Designing a minibinder against a bacterial nucleoside triphosphate pyrophosphatase

The surface this binder covers runs along a target helix, where alanines lie among charged side chains, and spreads onto a neighboring loop, a strand and the helix near the target's C-terminus. The target is a bacterial nucleoside triphosphate pyrophosphatase. All structures and binding outcomes here are computed predictions, and none is an experimental measurement.

Target sequence: MKIILGSKSKGRKQILEEMGMDFEIMVSDIDEKAIRFDDAEKLVLALARAKAEALKPKIFQPAILITSDQVVVCNKKIIEKPENEKQAREFLQGYSNFPARTVTSVVVINLKTGKQAETVDTAEVYFTPFSEDEITDLINEGEIFHLAGGFTVDGQKWEKHIQKIQGTRDSVMGLPKTITEKLIKKVHGK

Starting binder sequence: NNRDFEGDEATRLSRLETLGEIIAIAIRRLVELARDGGDPDEFARTYELLVSTIRSYRAAARQ

A model of the two together, with the target as the first chain:
Amino acid sequence: MKIILGSKSKGRKQILEEMGMDFEIMVSDIDEKAIRFDDAEKLVLALARAKAEALKPKIFQPAILITSDQVVVCNKKIIEKPENEKQAREFLQGYSNFPARTVTSVVVINLKTGKQAETVDTAEVYFTPFSEDEITDLINEGEIFHLAGGFTVDGQKWEKHIQKIQGTRDSVMGLPKTITEKLIKKVHGK
Amino acid sequence: NNRDFEGDEATRLSRLETLGEIIAIAIRRLVELARDGGDPDEFARTYELLVSTIRSYRAAARQ
């Protein structure tokens, strides 16, 4: 049965490729900013569900649809992509004192049967402190402005600062492997 | 570090709540677009979201 990834995320694409899956990408164009919840788990579930609802009417073949969303929680606050240099610096400085918790939803739907399974997964990244020069270099590279929480865990500049990850790298990257496999199996079949 | 949201009453109620909120958001957005003369393509996409979400809501409510 065809697998459709409902995400343009490079991290999620990479994780599905690492799982050895053949899939197509379809991107939903919902207004994610209109969906607001104070609880991070509720928010990421609502967003993944909304993405799935937006894509369902565009898929005319039997398929397994996977949608997902992720936010970062640091010091009890949901944080998103940095909007400017000041905010990016504040995020990276904050990681010296508090772990970056990723909260990731995965929604899997068998569009032939209507079976749906869902999970919320969390992981925590503990960073060693970044120097001000390192923060400035990361800001000048510009990639962090496209990343929730202003960080990733791939690349030498990031990896040297990882003290530990509670959870999995793939969860932090945006798509928990073992959980996604379980959800696909749960909806696969009758 | 994860929560499995399938097959129980708490999961069903969580889905109904979220689907209901999506329905409300879509209705509000359709009204805004109609009132303000918004992009017809955005209107069509929002309408499709609304219809799909109502179907999902009714299916979850029947479980």
């Amino acid at each position: 049965m065809k697998i459709i990834l409902g995400s343009k995320s490079k991290g999620r694409k990479q994780i599905l490729e690492e799982m050895g899956m053949d899939f197509e990408i379809m991107v939903s164009d919902i207004d994610e900013k209109a969906i607001r919840f104070d609880d991070a788990e509720k928010l990421v579930l609502a967003l993944a569900r909304a993405k799935a609802e937006a894509l369902k009417p565009k898929i005319f073949q039997p398929a397994i649809l996977i949608t997902s969303d992720q936010v970062v929680v640091c010091n009890k606050k949901i944080i998103e992509k940095p909007e400017n240099e000041k905010q990016a610096r504040e995020f990276l400085q904050g990681y010296s004192n508090f772990p970056a918790r990723t909260v990731t939803s995965v929604v899997v739907i068998n569009l032939k049967t209507g079976k749906q399974a869902e999970t919320v997964d969390t992981a925590e990244v503990y960073f060693t402190p970044f120097s001000e020069d390192e923060i400035t270099d990361l800001i000048n590279e510009g990639e962090i402005f496209h990343l929730a929480g202003g960080f990733t865990v791939d690349g030498q500049k990031w990896e040297k600062h990882i003290q530990k990850i509670q959870g999995t790298r793939d969860s932090v990257m945006g798509l928990p492997k073992t959980i996604t496999e379980k959800l696909i199996k749960k909806v696969h079949g009758k | 570090n994860n929560r499995d949201f399938e097959g129980d009453e708490a999961t069903r109620l969580s889905r109904l709540e979220t689907l209901g909120e999506i329905i409300a958001i879509a209705i509000r957005r359709l009204v805004e677009l109609a009132r303000d003369g918004g992009d017809p393509d955005e209107f069509a996409r929002t309408y499709e979201l609304l219809v799909s979400t109502i179907r999902s809501y009714r299916a979850a409510a029947r479980q």

The binder has 63 residues, forming an N-terminal loop and two helices. Its loop lies along the target strand from Glu118 to Asp121, its first helix crosses the target's Arg49, and its second passes the target's Glu53. Each design is made from, and compared with, the working design, meaning the best so far.

Q: What happens when serine 52, in the binder's second helix, changes to aspartate?

A: Predicted affinity falls sharply, and no reliable bound arrangement emerges. The serine hydrogen-bonds to the side chain and backbone of target Glu53 and rests against target Pro57. Aspartate probably fails to replace that hydroxyl donor while setting one negative charge beside another.

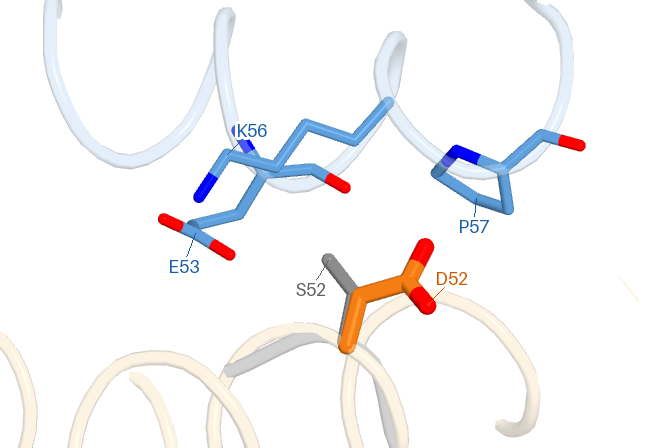
Serine 52 to aspartate, overlaid on the earlier pose near target Glu53, Lys56 and Pro57, with the old side chain gray, the new one orange and target residues blue. The close-ups each come from a single predicted structure, whose polar contacts are dashed; the text goes by what most predictions agree on, which may be fewer bonds.

Q: How does serine 14 to aspartate fare in the first helix?

A: This design ranks lower. A backbone hydrogen bond to target Arg49 gives way to a salt bridge with the same arginine. The charges match, so the contacts alone do not explain the loss.

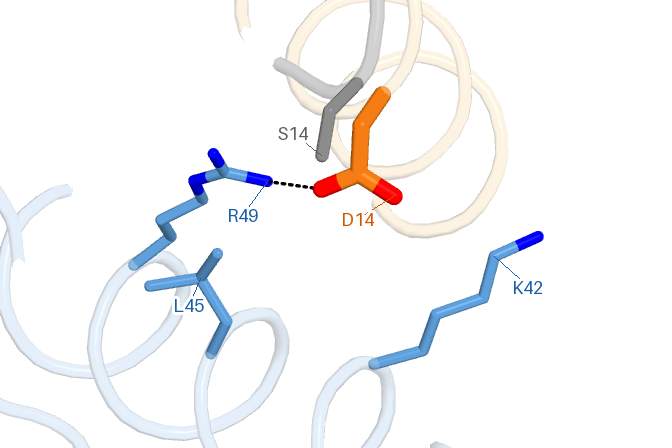
Serine 14 to aspartate, with target Lys42, Leu45 and Arg49.

Q: What comes of combining phenylalanine 5 to leucine, arginine 15 to leucine and serine 56 to proline?

A: The combination is predicted to bind far worse, and its placement is uncertain. Originally, binder Phe5 lies against target Leu45 and the strand, binder Arg15 pairs with target Glu118, and binder Ser56 hydrogen-bonds to target Glu53 and Lys56. With all three regions altered, the blame cannot be assigned.

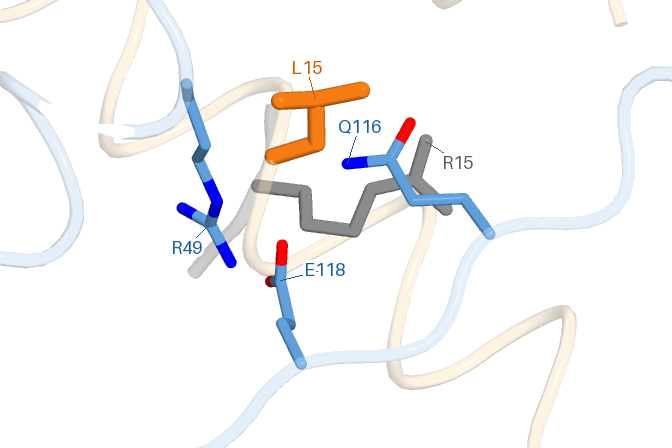
Arginine 15 to leucine, with target Arg49, Gln116 and Glu118.

Q: And glutamate 17 to asparagine, in the first helix?

A: The substitution is computed to be strongly unfavorable, leaving no dependable pose. The glutamate forms a salt bridge with target Lys42, which a shorter, neutral amide cannot reproduce.

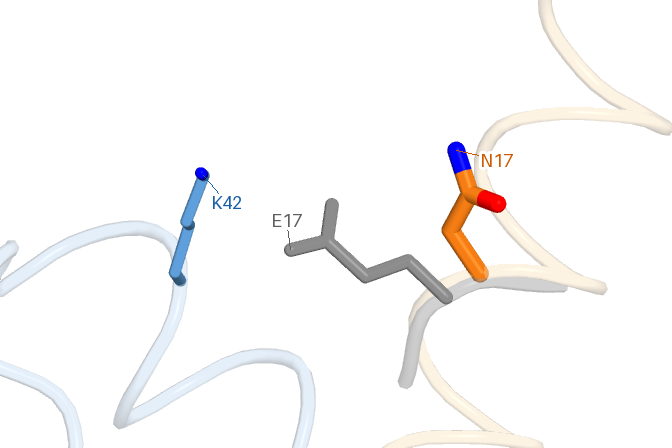
Glutamate 17 to asparagine, with target Lys42.

Q: What does serine 56 to tryptophan do in the second helix?

A: It is predicted to impair binding severely, and the binder cannot be placed with confidence. A bulky indole probably fits poorly where a small hydroxyl bonds to target Glu53 and Lys56.

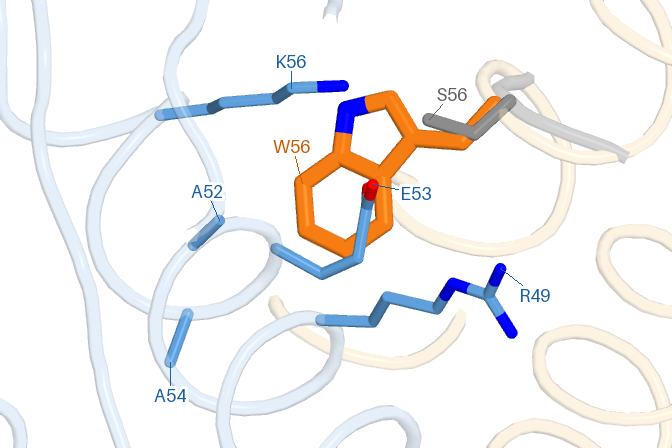
Serine 56 to tryptophan, overlaid on the earlier pose near target Arg49, Glu53 and Lys56.

Q: How about threonine 18 to serine, in the middle of the first helix?

A: Predicted affinity rises greatly, and this becomes the working design. Serine keeps the contact with target Ala46 and the hydrogen bond to target Arg49, but no longer presses against that arginine. Binder Ser14 gains a hydrogen bond to the same arginine, and binder Glu17 now touches target Phe37. Removing a methyl group may let the helix settle more comfortably.

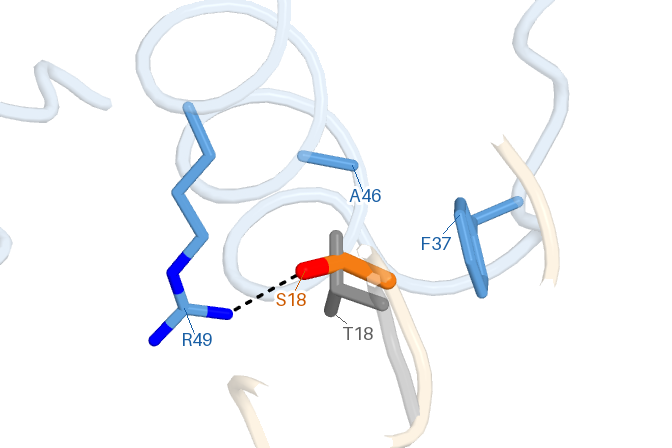
Threonine 18 to serine, with target Phe37, Ala46 and Arg49.

Q: One turn along, what follows from isoleucine 22 to glutamate?

A: The design ranks far lower and has no trustworthy pose. Isoleucine covers target Ala50, whose methyl group offers nothing to compensate a charge drawn out of water.

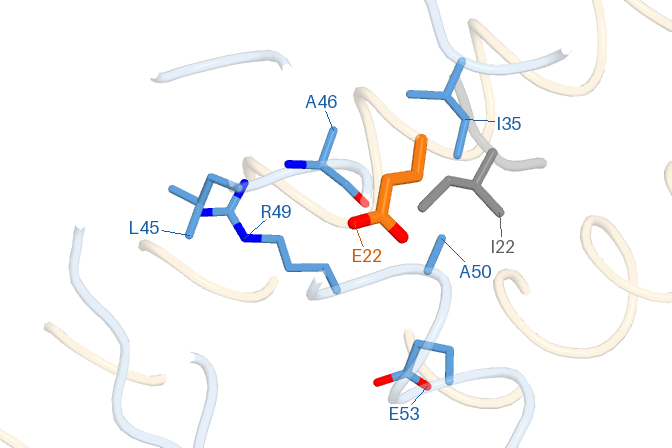
Isoleucine 22 to glutamate, with target Ile35, Ala46, Arg49 and Ala50.

Q: What is the effect of arginine 15 to glutamate, in the first helix?

A: Predicted affinity falls steeply, with no clear binding arrangement. The arginine sits near the like charge of target Arg49, but it also forms a salt bridge with target Glu118 and bonds to the backbone of target Gln116. Those links apparently matter more than the repulsion, and glutamate would face another acid.

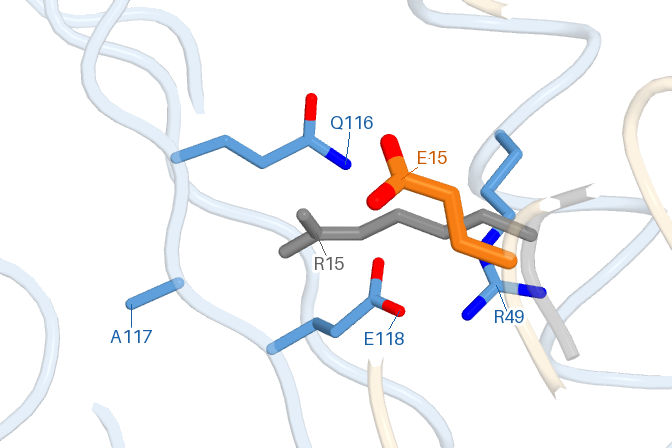
Arginine 15 to glutamate, with target Arg49, Gln116 and Glu118.

Q: Where does glutamate 21 to proline rank?

A: It ranks lower. Glutamate lies against the ring of target Phe37, which proline only grazes. Proline also lacks a backbone NH and may disturb the first helix.

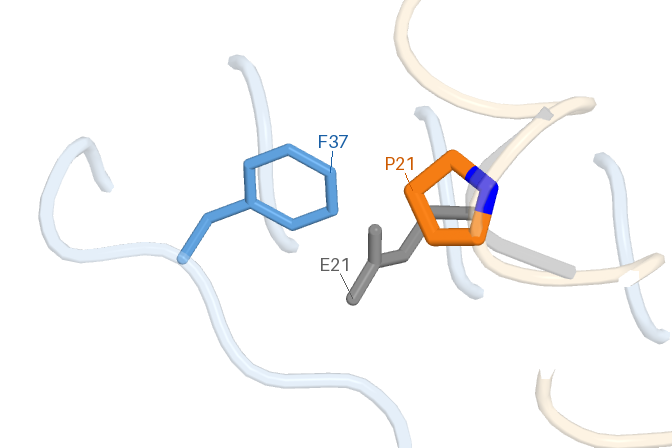
Glutamate 21 to proline, with target Phe37.

Q: What about serine 14 to leucine?

A: This is predicted to impair binding greatly, and the pose becomes uncertain. The serine now bonds to target Arg49 through both backbone and hydroxyl, and leucine has no polar side chain to offer. Together with the aspartate result, this suggests a preference for a small, neutral, polar residue.

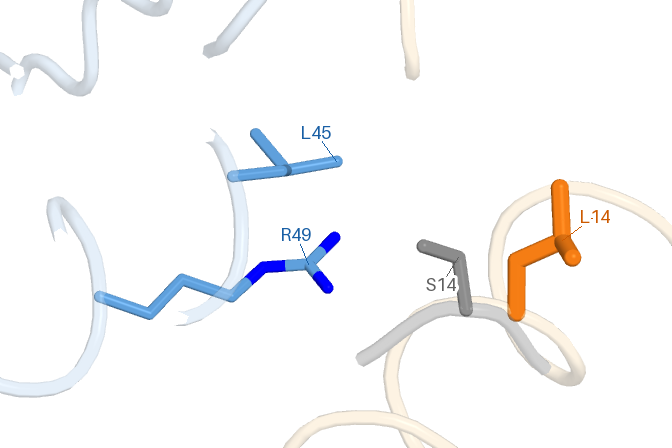
Serine 14 to leucine, with target Leu45 and Arg49.

Q: In the N-terminal loop, what does aspartate 4 to tyrosine do?

A: It is predicted to improve binding and is carried forward. Aspartate has no persistent target contact, whereas the tyrosine ring settles against target Ile179 and Leu183, plausibly shielding their nonpolar surface from water. Binder Arg3 also gains a backbone hydrogen bond to target Thr119.

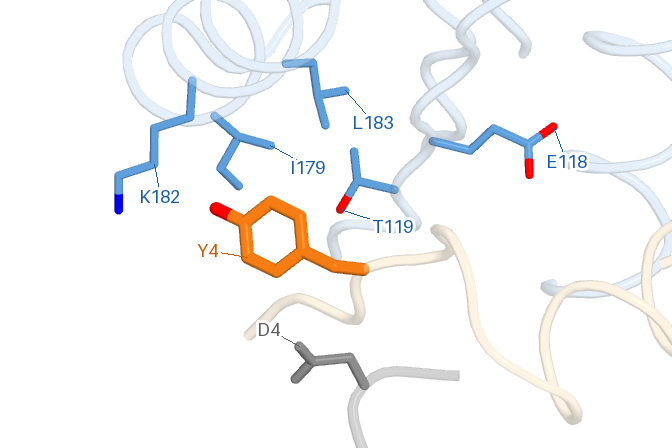
Aspartate 4 to tyrosine, with the old binder overlaid on the new pose near target Ile179, Lys182 and Leu183.

Q: How does threonine 11 to glutamine, early in the first helix, compare?

A: It is predicted to bind much worse. Both side chains merely brush target Arg49 and Glu118. However, binder Tyr4 loses target Ile179, and binder Phe5 loses its backbone bond to target Glu118 and its contact with target Thr119. The substitution seems to act indirectly, by unsettling the loop.

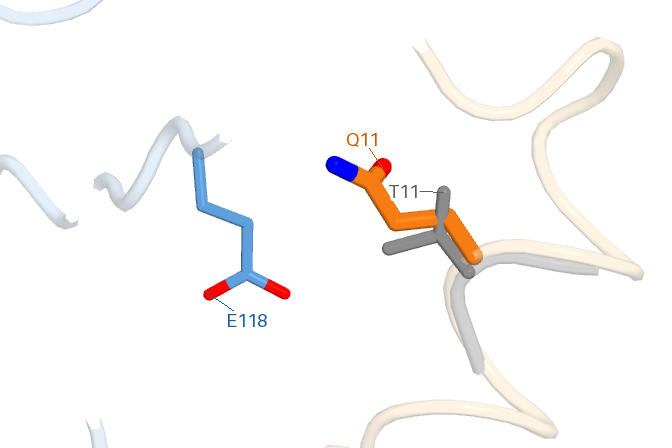
Threonine 11 to glutamine, with target Glu118.

Q: What results from asparagine 2 to proline, in the loop?

A: Predicted affinity is essentially unchanged, so the working design stays. Proline keeps the contact with target Ile179 but loses target Asp121, while binder Asn1 trades a backbone hydrogen bond to target Thr122 for one to Asp121.

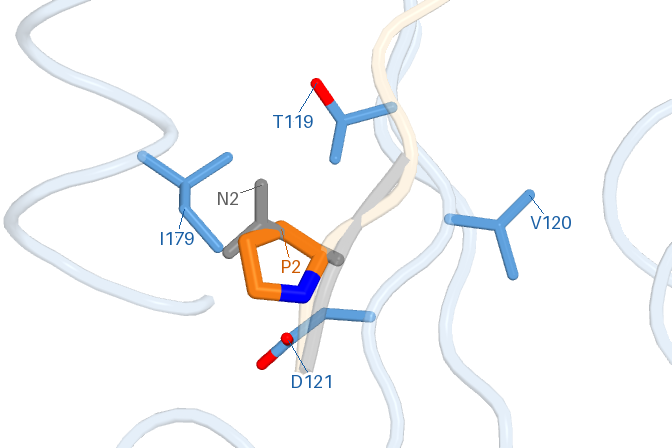
Asparagine 2 to proline, with target Thr119, Val120, Asp121 and Ile179.

Q: And asparagine 2 to proline together with arginine 3 to glutamate and leucine 19 to phenylalanine?

A: This design ranks higher and becomes the working design. The loop shifts along the strand. Binder Glu3 forms salt bridges with target Lys182 and Lys186, replacing the arginine's bridge to target Glu41, and the backbone of binder Pro2 bonds to target Thr119. Binder Tyr4 leaves target Ile179 for Leu45 and pairs its backbone with target Glu118. In the first helix, binder Phe19 touches target Arg49 as well as the Glu53 that leucine reaches. Proline alone makes little difference, but no single substitution can be credited.

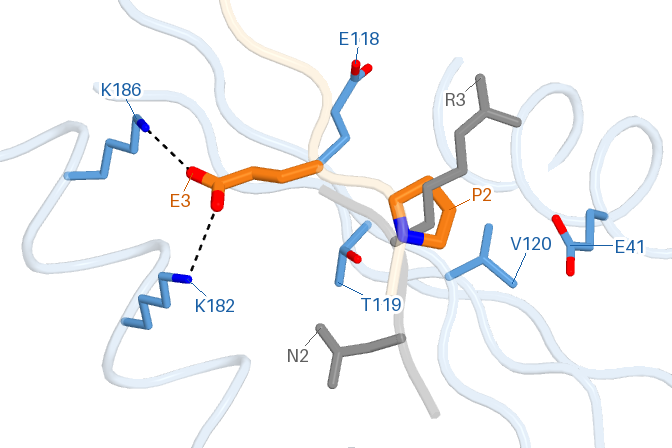
Arginine 3 to glutamate and asparagine 2 to proline, with the old binder overlaid on the new pose near target Glu41, Thr119, Lys182 and Lys186.

Q: In this setting, how does glutamate 17 to asparagine fare?

A: It is computed to be unfavorable. Asparagine still touches target Phe37 but loses target Lys42, and the binder's loop sheds several contacts with the strand. Both designs with this substitution suggest that the salt bridge matters.

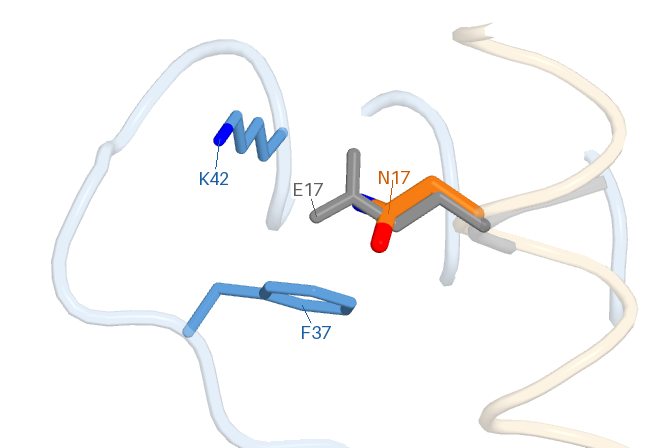
Glutamate 17 to asparagine, with target Phe37 and Lys42.

Q: What happens with leucine 49 to glutamate, in the second helix?

A: Predicted affinity falls heavily, and no convincing pose remains. Leucine rests on target Glu53 and Ala54, so glutamate likely sacrifices nonpolar packing while bringing like charges together.

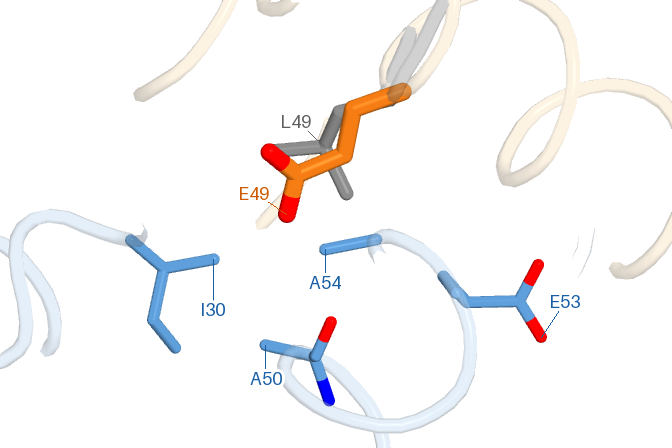
Leucine 49 to glutamate, overlaid on the earlier pose near target Ala50, Glu53 and Ala54.

Q: What does serine 56 to proline do on its own?

A: It is predicted to bind far worse. Proline touches target Glu53 but loses the hydrogen bonds to it and to Lys56, and may bend the helix. Added contacts from binder Glu6 and Ile22 do not compensate. Like tryptophan, proline removes a hydroxyl that appears important.

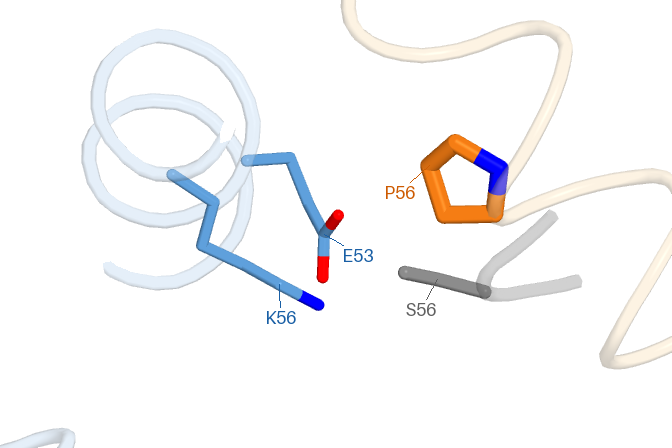
Serine 56 to proline, with target Glu53 and Lys56.

The best design overall carries asparagine 2 to proline, arginine 3 to glutamate, aspartate 4 to tyrosine, threonine 18 to serine and leucine 19 to phenylalanine. It ranks far higher than the start, and its interface is predicted with confidence.

Final binder sequence: NPEYFEGDEATRLSRLESFGEIIAIAIRRLVELARDGGDPDEFARTYELLVSTIRSYRAAARQ

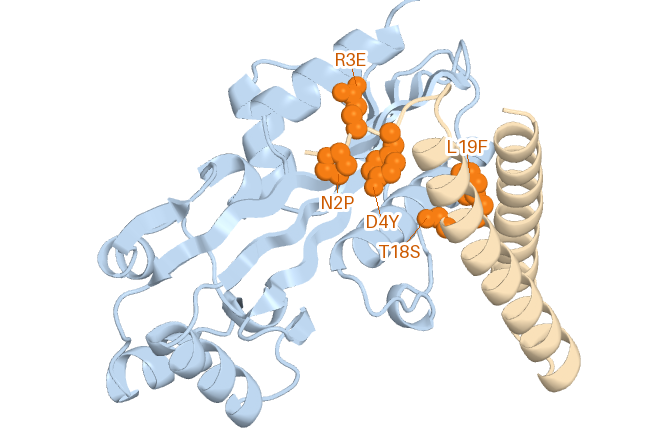
The final complex, with the target pale blue, the binder pale orange and side chains that differ from the start as orange spheres.

Against this target, the predictions favor serines at binder positions 14 and 18, bonding to target Arg49, and at 52 and 56, bonding to target Glu53. They favor arginine at 15 for target Glu118, glutamate at 17 for target Lys42, and nonpolar side chains at 22 and 49 over target Ala50 and Ala54. In the binder's loop they favor an aromatic ring at 4 and backbone pairing with the target strand. Glutamate at 3 and phenylalanine at 19 are supported only as a package with proline at 2.

The predictions argue against acids at binder positions 14, 15, 22, 49 and 52, bulky residues at 14 and 56, and proline at helical positions 21 and 56. They also favor keeping threonine over glutamine at 11, where a side chain that scarcely meets the target still appears to influence how the loop sits.